# Mutating a nanobody against cytochrome c

The target is cytochrome c from a Chitinophagaceae bacterium.

Target sequence: MRFFYSIAISVVMISCNNSSGKQAGNKINPNIDAAGLYSMHCASCHKCDIDFTGPSLKGAADRWKDPELMYEFIRNPISVIQKDSYAAELQKKYKTVMIPSMLSREEIDAVLDYCNNQ

Starting nanobody, numbered sequentially along the chain: EVQLVESGGGLVQPGGSLRLSCAASGRTSGLKFVGWYRQAPGKGRELVAGIKVRGDYTGYADSVKGRFTISRDNAKNTLYLQMNSLRPEDTAVYYCAFYLQVRVGGQPHVDVYWGQGTLVTVSS

Here is the predicted structure of the unmutated complex.
Amino acid sequence: MRFFYSIAISVVMISCNNSSGKQAGNKINPNIDAAGLYSMHCASCHKCDIDFTGPSLKGAADRWKDPELMYEFIRNPISVIQKDSYAAELQKKYKTVMIPSMLSREEIDAVLDYCNNQ
Amino acid sequence: EVQLVESGGGLVQPGGSLRLSCAASGRTSGLKFVGWYRQAPGKGRELVAGIKVRGDYTGYADSVKGRFTISRDNAKNTLYLQMNSLRPEDTAVYYCAFYLQVRVGGQPHVDVYWGQGTLVTVSS
Repeated sequence: MRFFYSIAISVVMISCNNSSGKQAGNKINPNIDAAGLYSMHCASCHKCDIDFTGPSLKGAADRWKDPELMYEFIRNPISVIQKDSYAAELQKKYKTVMIPSMLSREEIDAVLDYCNNQ
Repeated sequence: EVQLVESGGGLVQPGGSLRLSCAASGRTSGLKFVGWYRQAPGKGRELVAGIKVRGDYTGYADSVKGRFTISRDNAKNTLYLQMNSLRPEDTAVYYCAFYLQVRVGGQPHVDVYWGQGTLVTVSS
């Protein structure tokens, strides 16, 4: 009886992988102008809902195995391309270098939330 | 076609200051981002400070925030990095980078130009 309880806990935590990133209740700072940040930093190469010069931003967080690499990639794309296979695949597919956006995590979360709701 | 030459590196004691310069020559039309990167022995190259040309939006790596100041002189086509309160962990080769956006078949494309680097050693 006690062994089934521990198995269920571990499966739930592993299977759900960053499910909080999709659910209502993400901590988004309402004082951040997410549309403005998207326009300033992203829109020349990204659309929210379709691929363009870069991949669509809707659902982007779910495509990264490690969320820390996503934040690092947005701030420092060149360093991540050398060490992460997904980032390398993106460079190969789109054949260009992403311009660094030295945004905070909070600002990145706001922009991605904005695009998820477009 | 952009050539970048860094200068200003050297040996300095902890707590000291250095100012790096990056002189750019050639055509810089389409310039979108300029930055300073560093590469410490045995580590990858990291962005330490940058300026997004539209809106003069500056950003810093957490490890240098409050100690380093990036600035740009458009008339001289020169990028600067003022480094204060230097620490041994700031020891690295420092590179400047210019990101130029051009169009390829109507779609944005980014070319990145690098200098050869300037060595900063912070040692007591």

All structures and changes in binding described here are computed predictions, not laboratory measurements.

## Trial 1

The G50L, Y57T and P108M variant is predicted to bind far worse than the starting design, which remains the incumbent. In CDR2, L50 reaches target M102, but T57 and the unchanged K52 both lose target H41. In CDR3, M108 trades packing against target T53 for a backbone hydrogen bond to it. Losing H41 or the rigidity of proline may outweigh the new contacts.

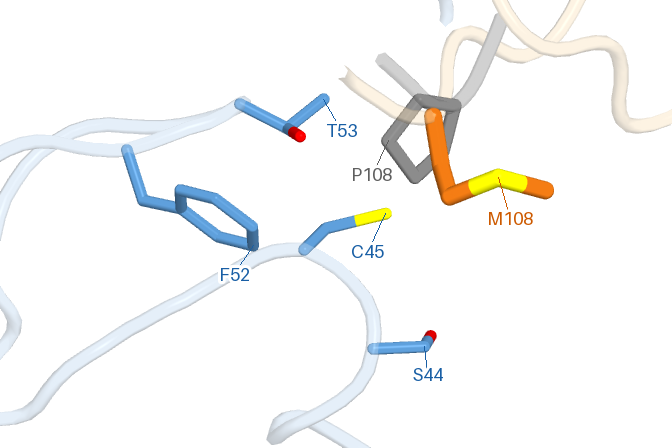
P108M beside target S44, F52 and T53, with the old side chain gray, the new one orange and target residues blue. Each close-up shows one of several predicted models, with close polar atoms joined by dashes; the discussion ignores those that don't recur across predictions.

## Trial 2

With K52A, V110Y and V112M, the nanobody likely ranks far below the incumbent as a binder. Beforehand, K52 rests on target H41, V112 on target V97, and V110 on target I99 while its backbone hydrogen-bonds to target T96. The variant cannot be placed reliably on the target, so there are no new contacts to interpret.

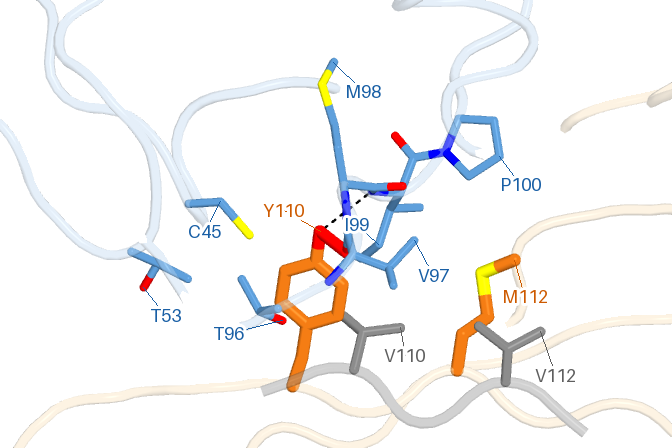
V110Y and V112M, shown with target T96, V97 and I99.

## Trial 3

The predicted effect of F33I, G50Y and Q107S is weaker engagement than the incumbent's. I33 in CDR1 keeps the phenylalanine's partners, target I99 and P100, and position 107 stays peripheral. Where glycine only grazed target M102, Y50 lies along target P100 to M102 and hydrogen-bonds to the M102 backbone. The interface gains contacts, so they do not explain the loss.

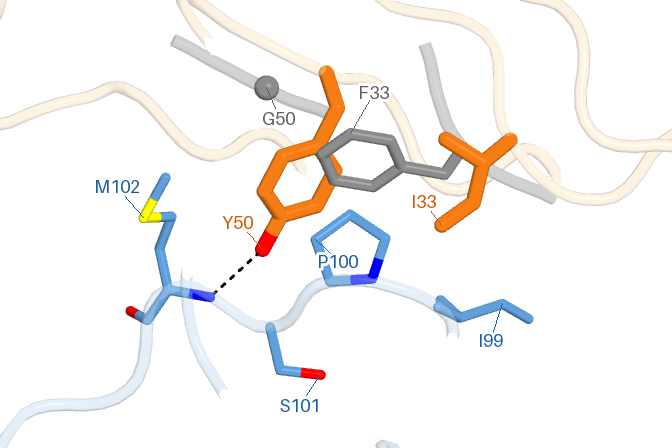
F33I and G50Y with target I99, P100, S101 and M102.

## Trial 4

With Y99F in place, predicted binding stays about level, and the incumbent is kept. This CDR3 ring still lies against target I99 and P100 and now also meets target I78. The hydroxyl appears dispensable, as one might expect among such nonpolar neighbors.

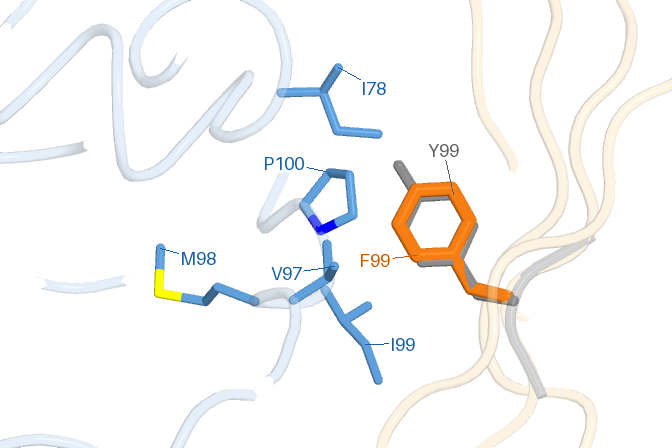
Y99F among target I78, V97, I99 and P100.

## Trial 5

With V112L, the modelled hold on the target tightens, and this variant becomes the incumbent. Leucine, late in CDR3, sits against target V97 just as valine did. Around it, binder Y99 gains target V97, F33 gains target M102 and Q107 gains target F52, although Y57 leaves target H41 and H109 loses its hydrogen bond to the target K95 backbone. One extra carbon may let the loop settle better on this hydrophobic surface.

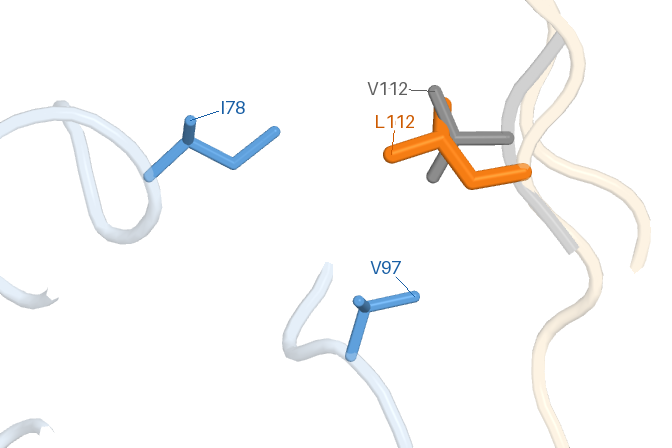
V112L next to target I78 and V97.

## Trial 6

K32L, Q107I and L112F are together predicted to reduce affinity relative to the incumbent. L32 stays on target I99, I107 moves from target F52 to T53, and F112 reaches target I78 as well as V97. Meanwhile, binder F33 loses target M102, and framework residues Y37 and R45 lose target I78 and Q82, respectively. The larger ring may crowd the framework away, though the other mutations could contribute.

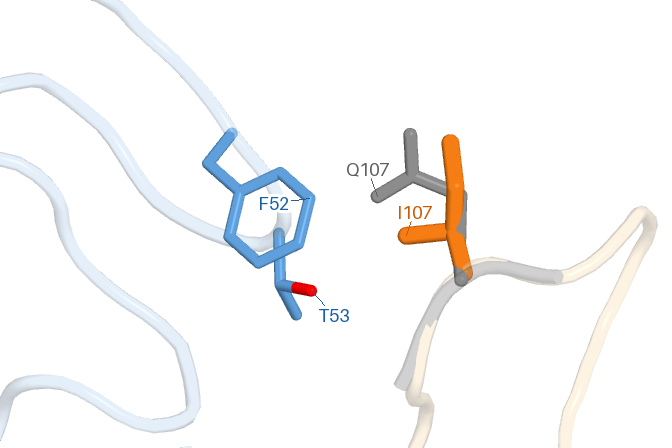
Q107I beside target F52 and T53.

## Trial 7

Next to the incumbent, the G106T variant is predicted to bind about equally well, and it is not carried forward. Neither glycine nor threonine at this CDR3 position makes a lasting contact with the target, which probably explains the indifference.

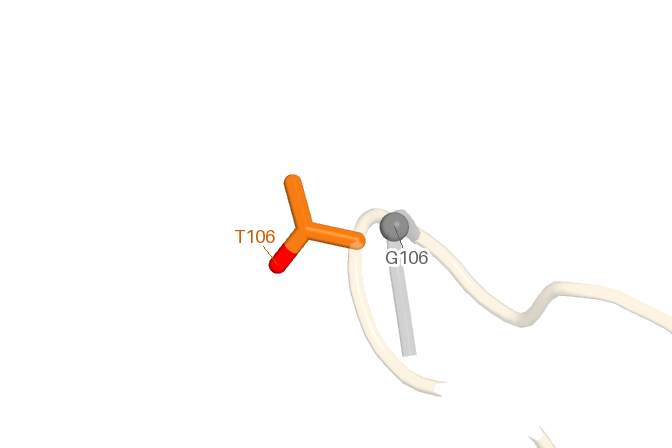
G106T, with no target residue near enough to draw.

## Trial 8

With H109S, predicted binding ranks alongside that of the incumbent, which stays. Histidine in CDR3 leans against target T96, whereas serine hydrogen-bonds to it. Threonine offers both a methyl and a hydroxyl, so this looks like an even trade between ways of holding the same residue.

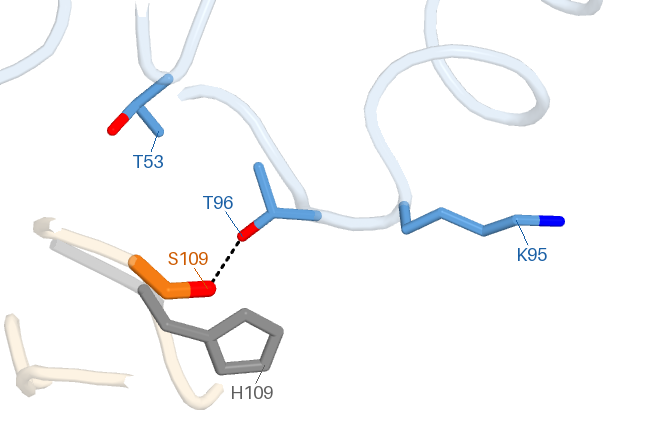
H109S with target T53, K95 and T96.

## Trial 9

Combining G59M, Y99F and H109S improves computed engagement, and all three pass into the new incumbent. M59 in CDR2 lies against target M102, which glycine hardly reached. F99 again adds target I78, and S109 again hydrogen-bonds to target T96, while binder K52 leaves target M40 and H41.

Two flexible, nonpolar methionines make a plausible pairing, and the other mutations were each about neutral alone. Still, G59M is not tested by itself, so the gain may depend on the combination.

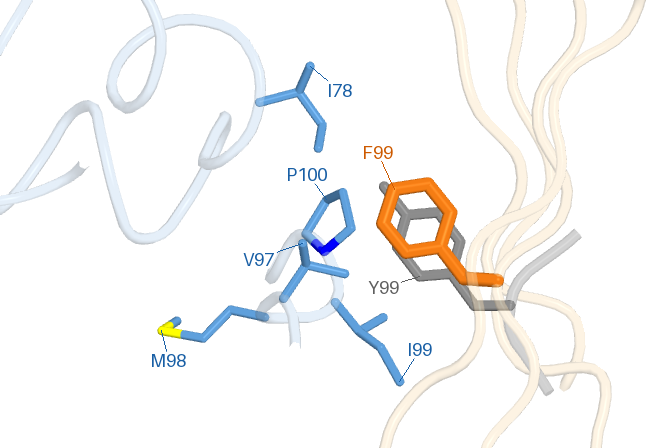
Y99F with target I78 and the stretch from V97 to P100.

## Trial 10

With F99L, Q107G and P108I in place, predicted binding falls far below the incumbent's. L99 keeps target V97 and I99 but no longer spans to I78 and P100. Both G107 and I108 give up target F52, and the backbone hydrogen bond from position 108 to target T53 disappears. The nanobody shifts on the target, perhaps because two parts of CDR3 lose their footing at once.

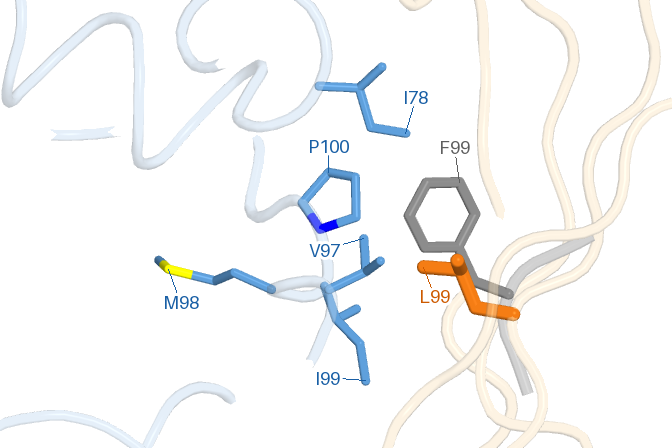
F99L among target I78, V97, I99 and P100.

## Trial 11

With F99L, Q101Y and S109D, the modelled hold becomes much looser than the incumbent's. The pose shifts again, and L99 retains only target V97. Y101 finds no steady partner where glutamine brushed target S44. D109 loses the hydrogen bond to target T96 and merely grazes target K95, so the opposite charges yield no compensating salt bridge.

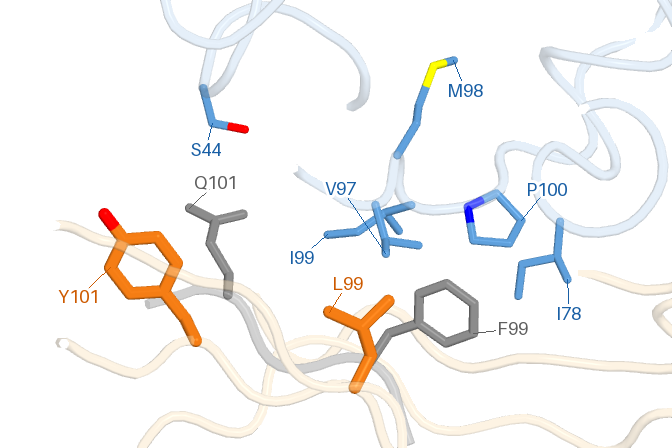
F99L and Q101Y with target S44, I78, V97 and I99.

## Trial 12

Compared with the incumbent, F33M, Y57I and P108E are predicted to reduce affinity sharply. M33 keeps target I99 and P100, while I57 meets target M40 instead of M102. E108 preserves the backbone hydrogen bond to target T53, but both it and binder Q107 lose target F52. A flexible, charged glutamate is probably a poor substitute for proline against that ring, though its share of the loss is unknown.

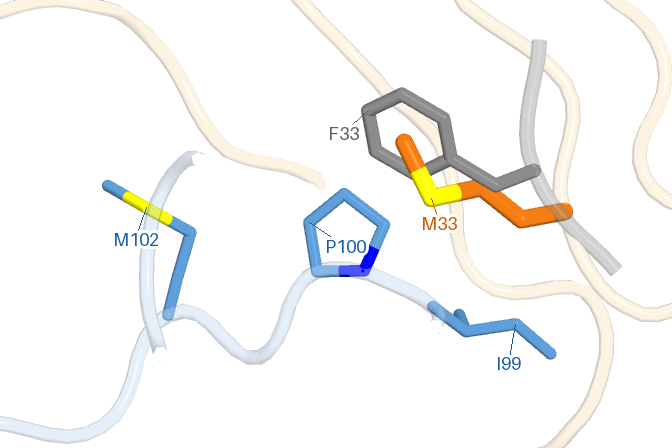
F33M beside target I99, P100 and M102.

## Trial 13

The K32P, R103L and S109G variant is expected to bind far worse than the incumbent. P32 still touches target I99, and position 103 has no steady contact before or after. G109 lacks the hydroxyl that bonded to target T96, and neighboring binder V110 loses target V97. These changes seem modest for so large a drop; proline and glycine may also disturb the shapes of CDR1 and CDR3.

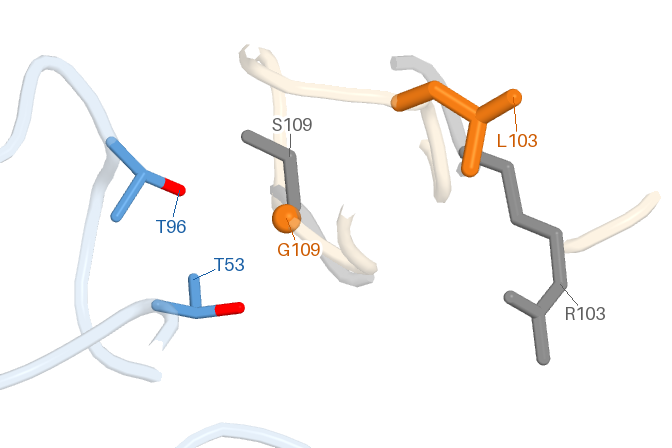
S109G and R103L, shown with target T53 and T96.

## Trial 14

With P108A, S109D and V110E, predicted binding ranks far below the incumbent's. The pose shifts, and A108 moves from target F52 and T53 over to K95 and T96. D109 and E110 make no lasting contact, forfeiting the hydrogen bonds to target T96 and valine's packing against target V97 and I99. Burying a carboxylate against such aliphatic side chains is costly, which may be why this segment lets go.

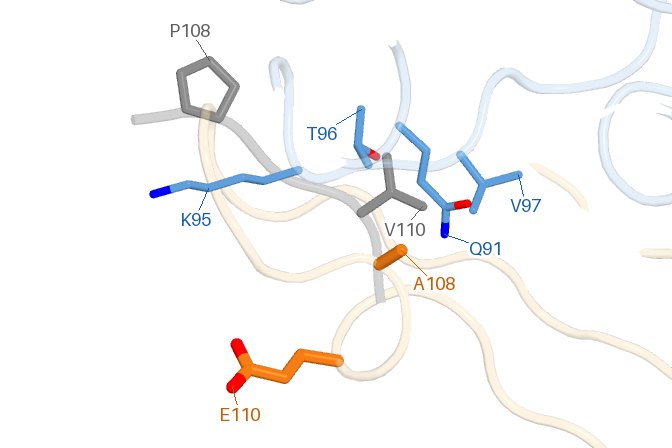
P108A and V110E near target K95, T96 and V97, with the old binder laid onto the new pose.

## Trial 15

The computed effect of F33K, Y57F and S109R is a large loss of engagement relative to the incumbent. K33 keeps target I99 but replaces packing against target P100 with a hydrogen bond to its backbone. F57 stays on target M102, and R109 leaves target T96 for K95. The new hydrogen bonds may not repay placing one positive charge by a nonpolar patch and another beside a lysine.

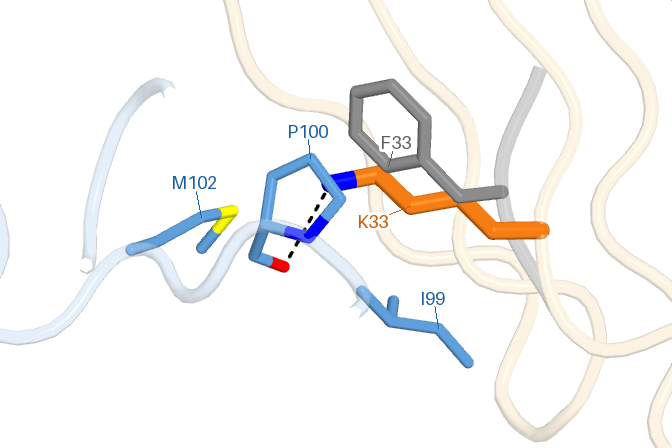
F33K with target I99, P100 and M102.

## Trial 16

With K32R, F99S and S109Y in place, predicted binding falls below the incumbent's. R32 only skims target I99, where lysine packed, and S99 keeps that residue but loses target I78, V97 and P100. Y109 rests on target K95 instead of bonding to T96. The pose shifts, as it did with leucine at binder position 99, suggesting that the ring helps seat the nanobody.

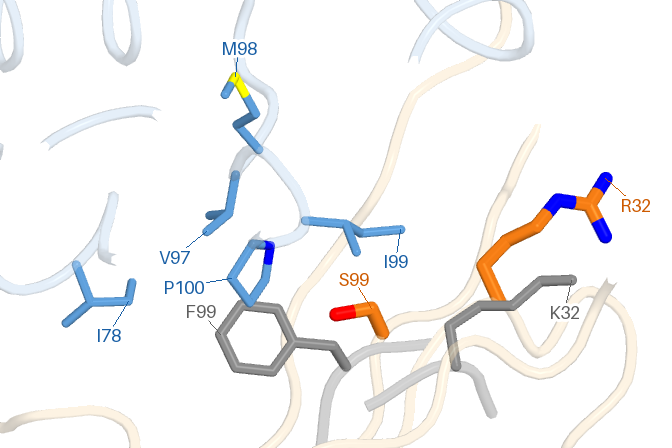
F99S and K32R with target I78, V97, I99 and P100.

## Trial 17

With K52V, Y57R and Q107R, the modelled hold tightens, and this variant replaces the incumbent. V52 sits against target M102, which lysine only brushed. R57 keeps target M102 and R107 keeps target F52, while binder R54 gains target M40 and F33 loses target I99. Valine plausibly suits the nonpolar methionine, and arginine can lie favorably against an aromatic ring, but no single mutation can be credited.

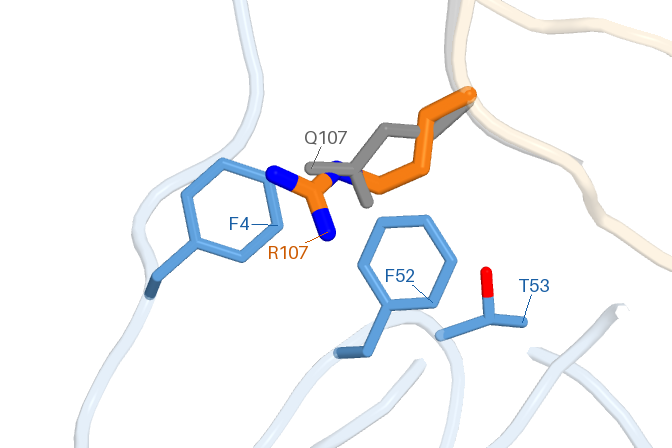
Q107R with target F4, F52 and T53.

## The resulting design

The best design carries K52V, Y57R, G59M, Y99F, Q107R, H109S and V112L, from trials 5, 9 and 17, and is predicted to bind far better than the starting nanobody.

Final sequence: EVQLVESGGGLVQPGGSLRLSCAASGRTSGLKFVGWYRQAPGKGRELVAGIVVRGDRTMYADSVKGRFTISRDNAKNTLYLQMNSLRPEDTAVYYCAFFLQVRVGGRPSVDLYWGQGTLVTVSS

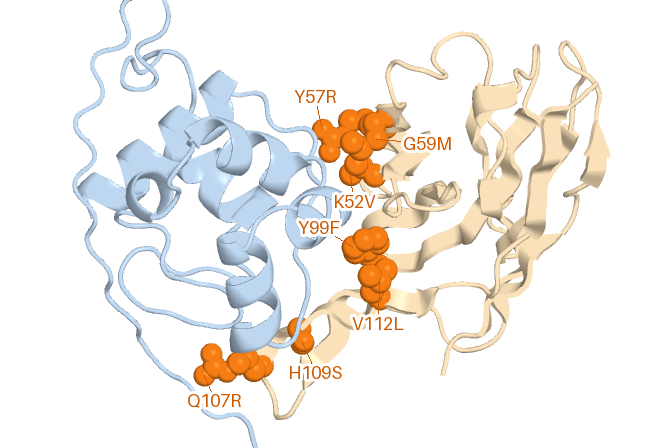
The whole final complex, with the target pale blue, the binder pale orange and side chains that differ from the start as orange spheres.

## What this target wants from a binder

The predictions favor hydrophobic cover over target I78, V97, I99 and P100. On the binder, that means an aromatic ring at 99, valine at 110 and leucine at 112, supported by F33, the side chain of K32, and framework Y37 and W114. Leucine at 112 is the only gain traced to a single mutation; most other preferences are inferred from combinations.

Around target M102, they favor binder V52, R57 and M59, the last also reaching target R75. Contact with M102 is not sufficient, since variants with leucine or tyrosine at binder position 50 make it and still fare worse. Along CDR3, they favor R107 and P108 against target F52, backbone hydrogen bonds from 108 to target T53 and from 110 to target T96, and serine or histidine at 109 to stay in touch with T96.

They disfavor combinations that remove the ring at binder position 33 or 99, replace P108, pull 109 away from target T96, or put acidic side chains at 108 to 110.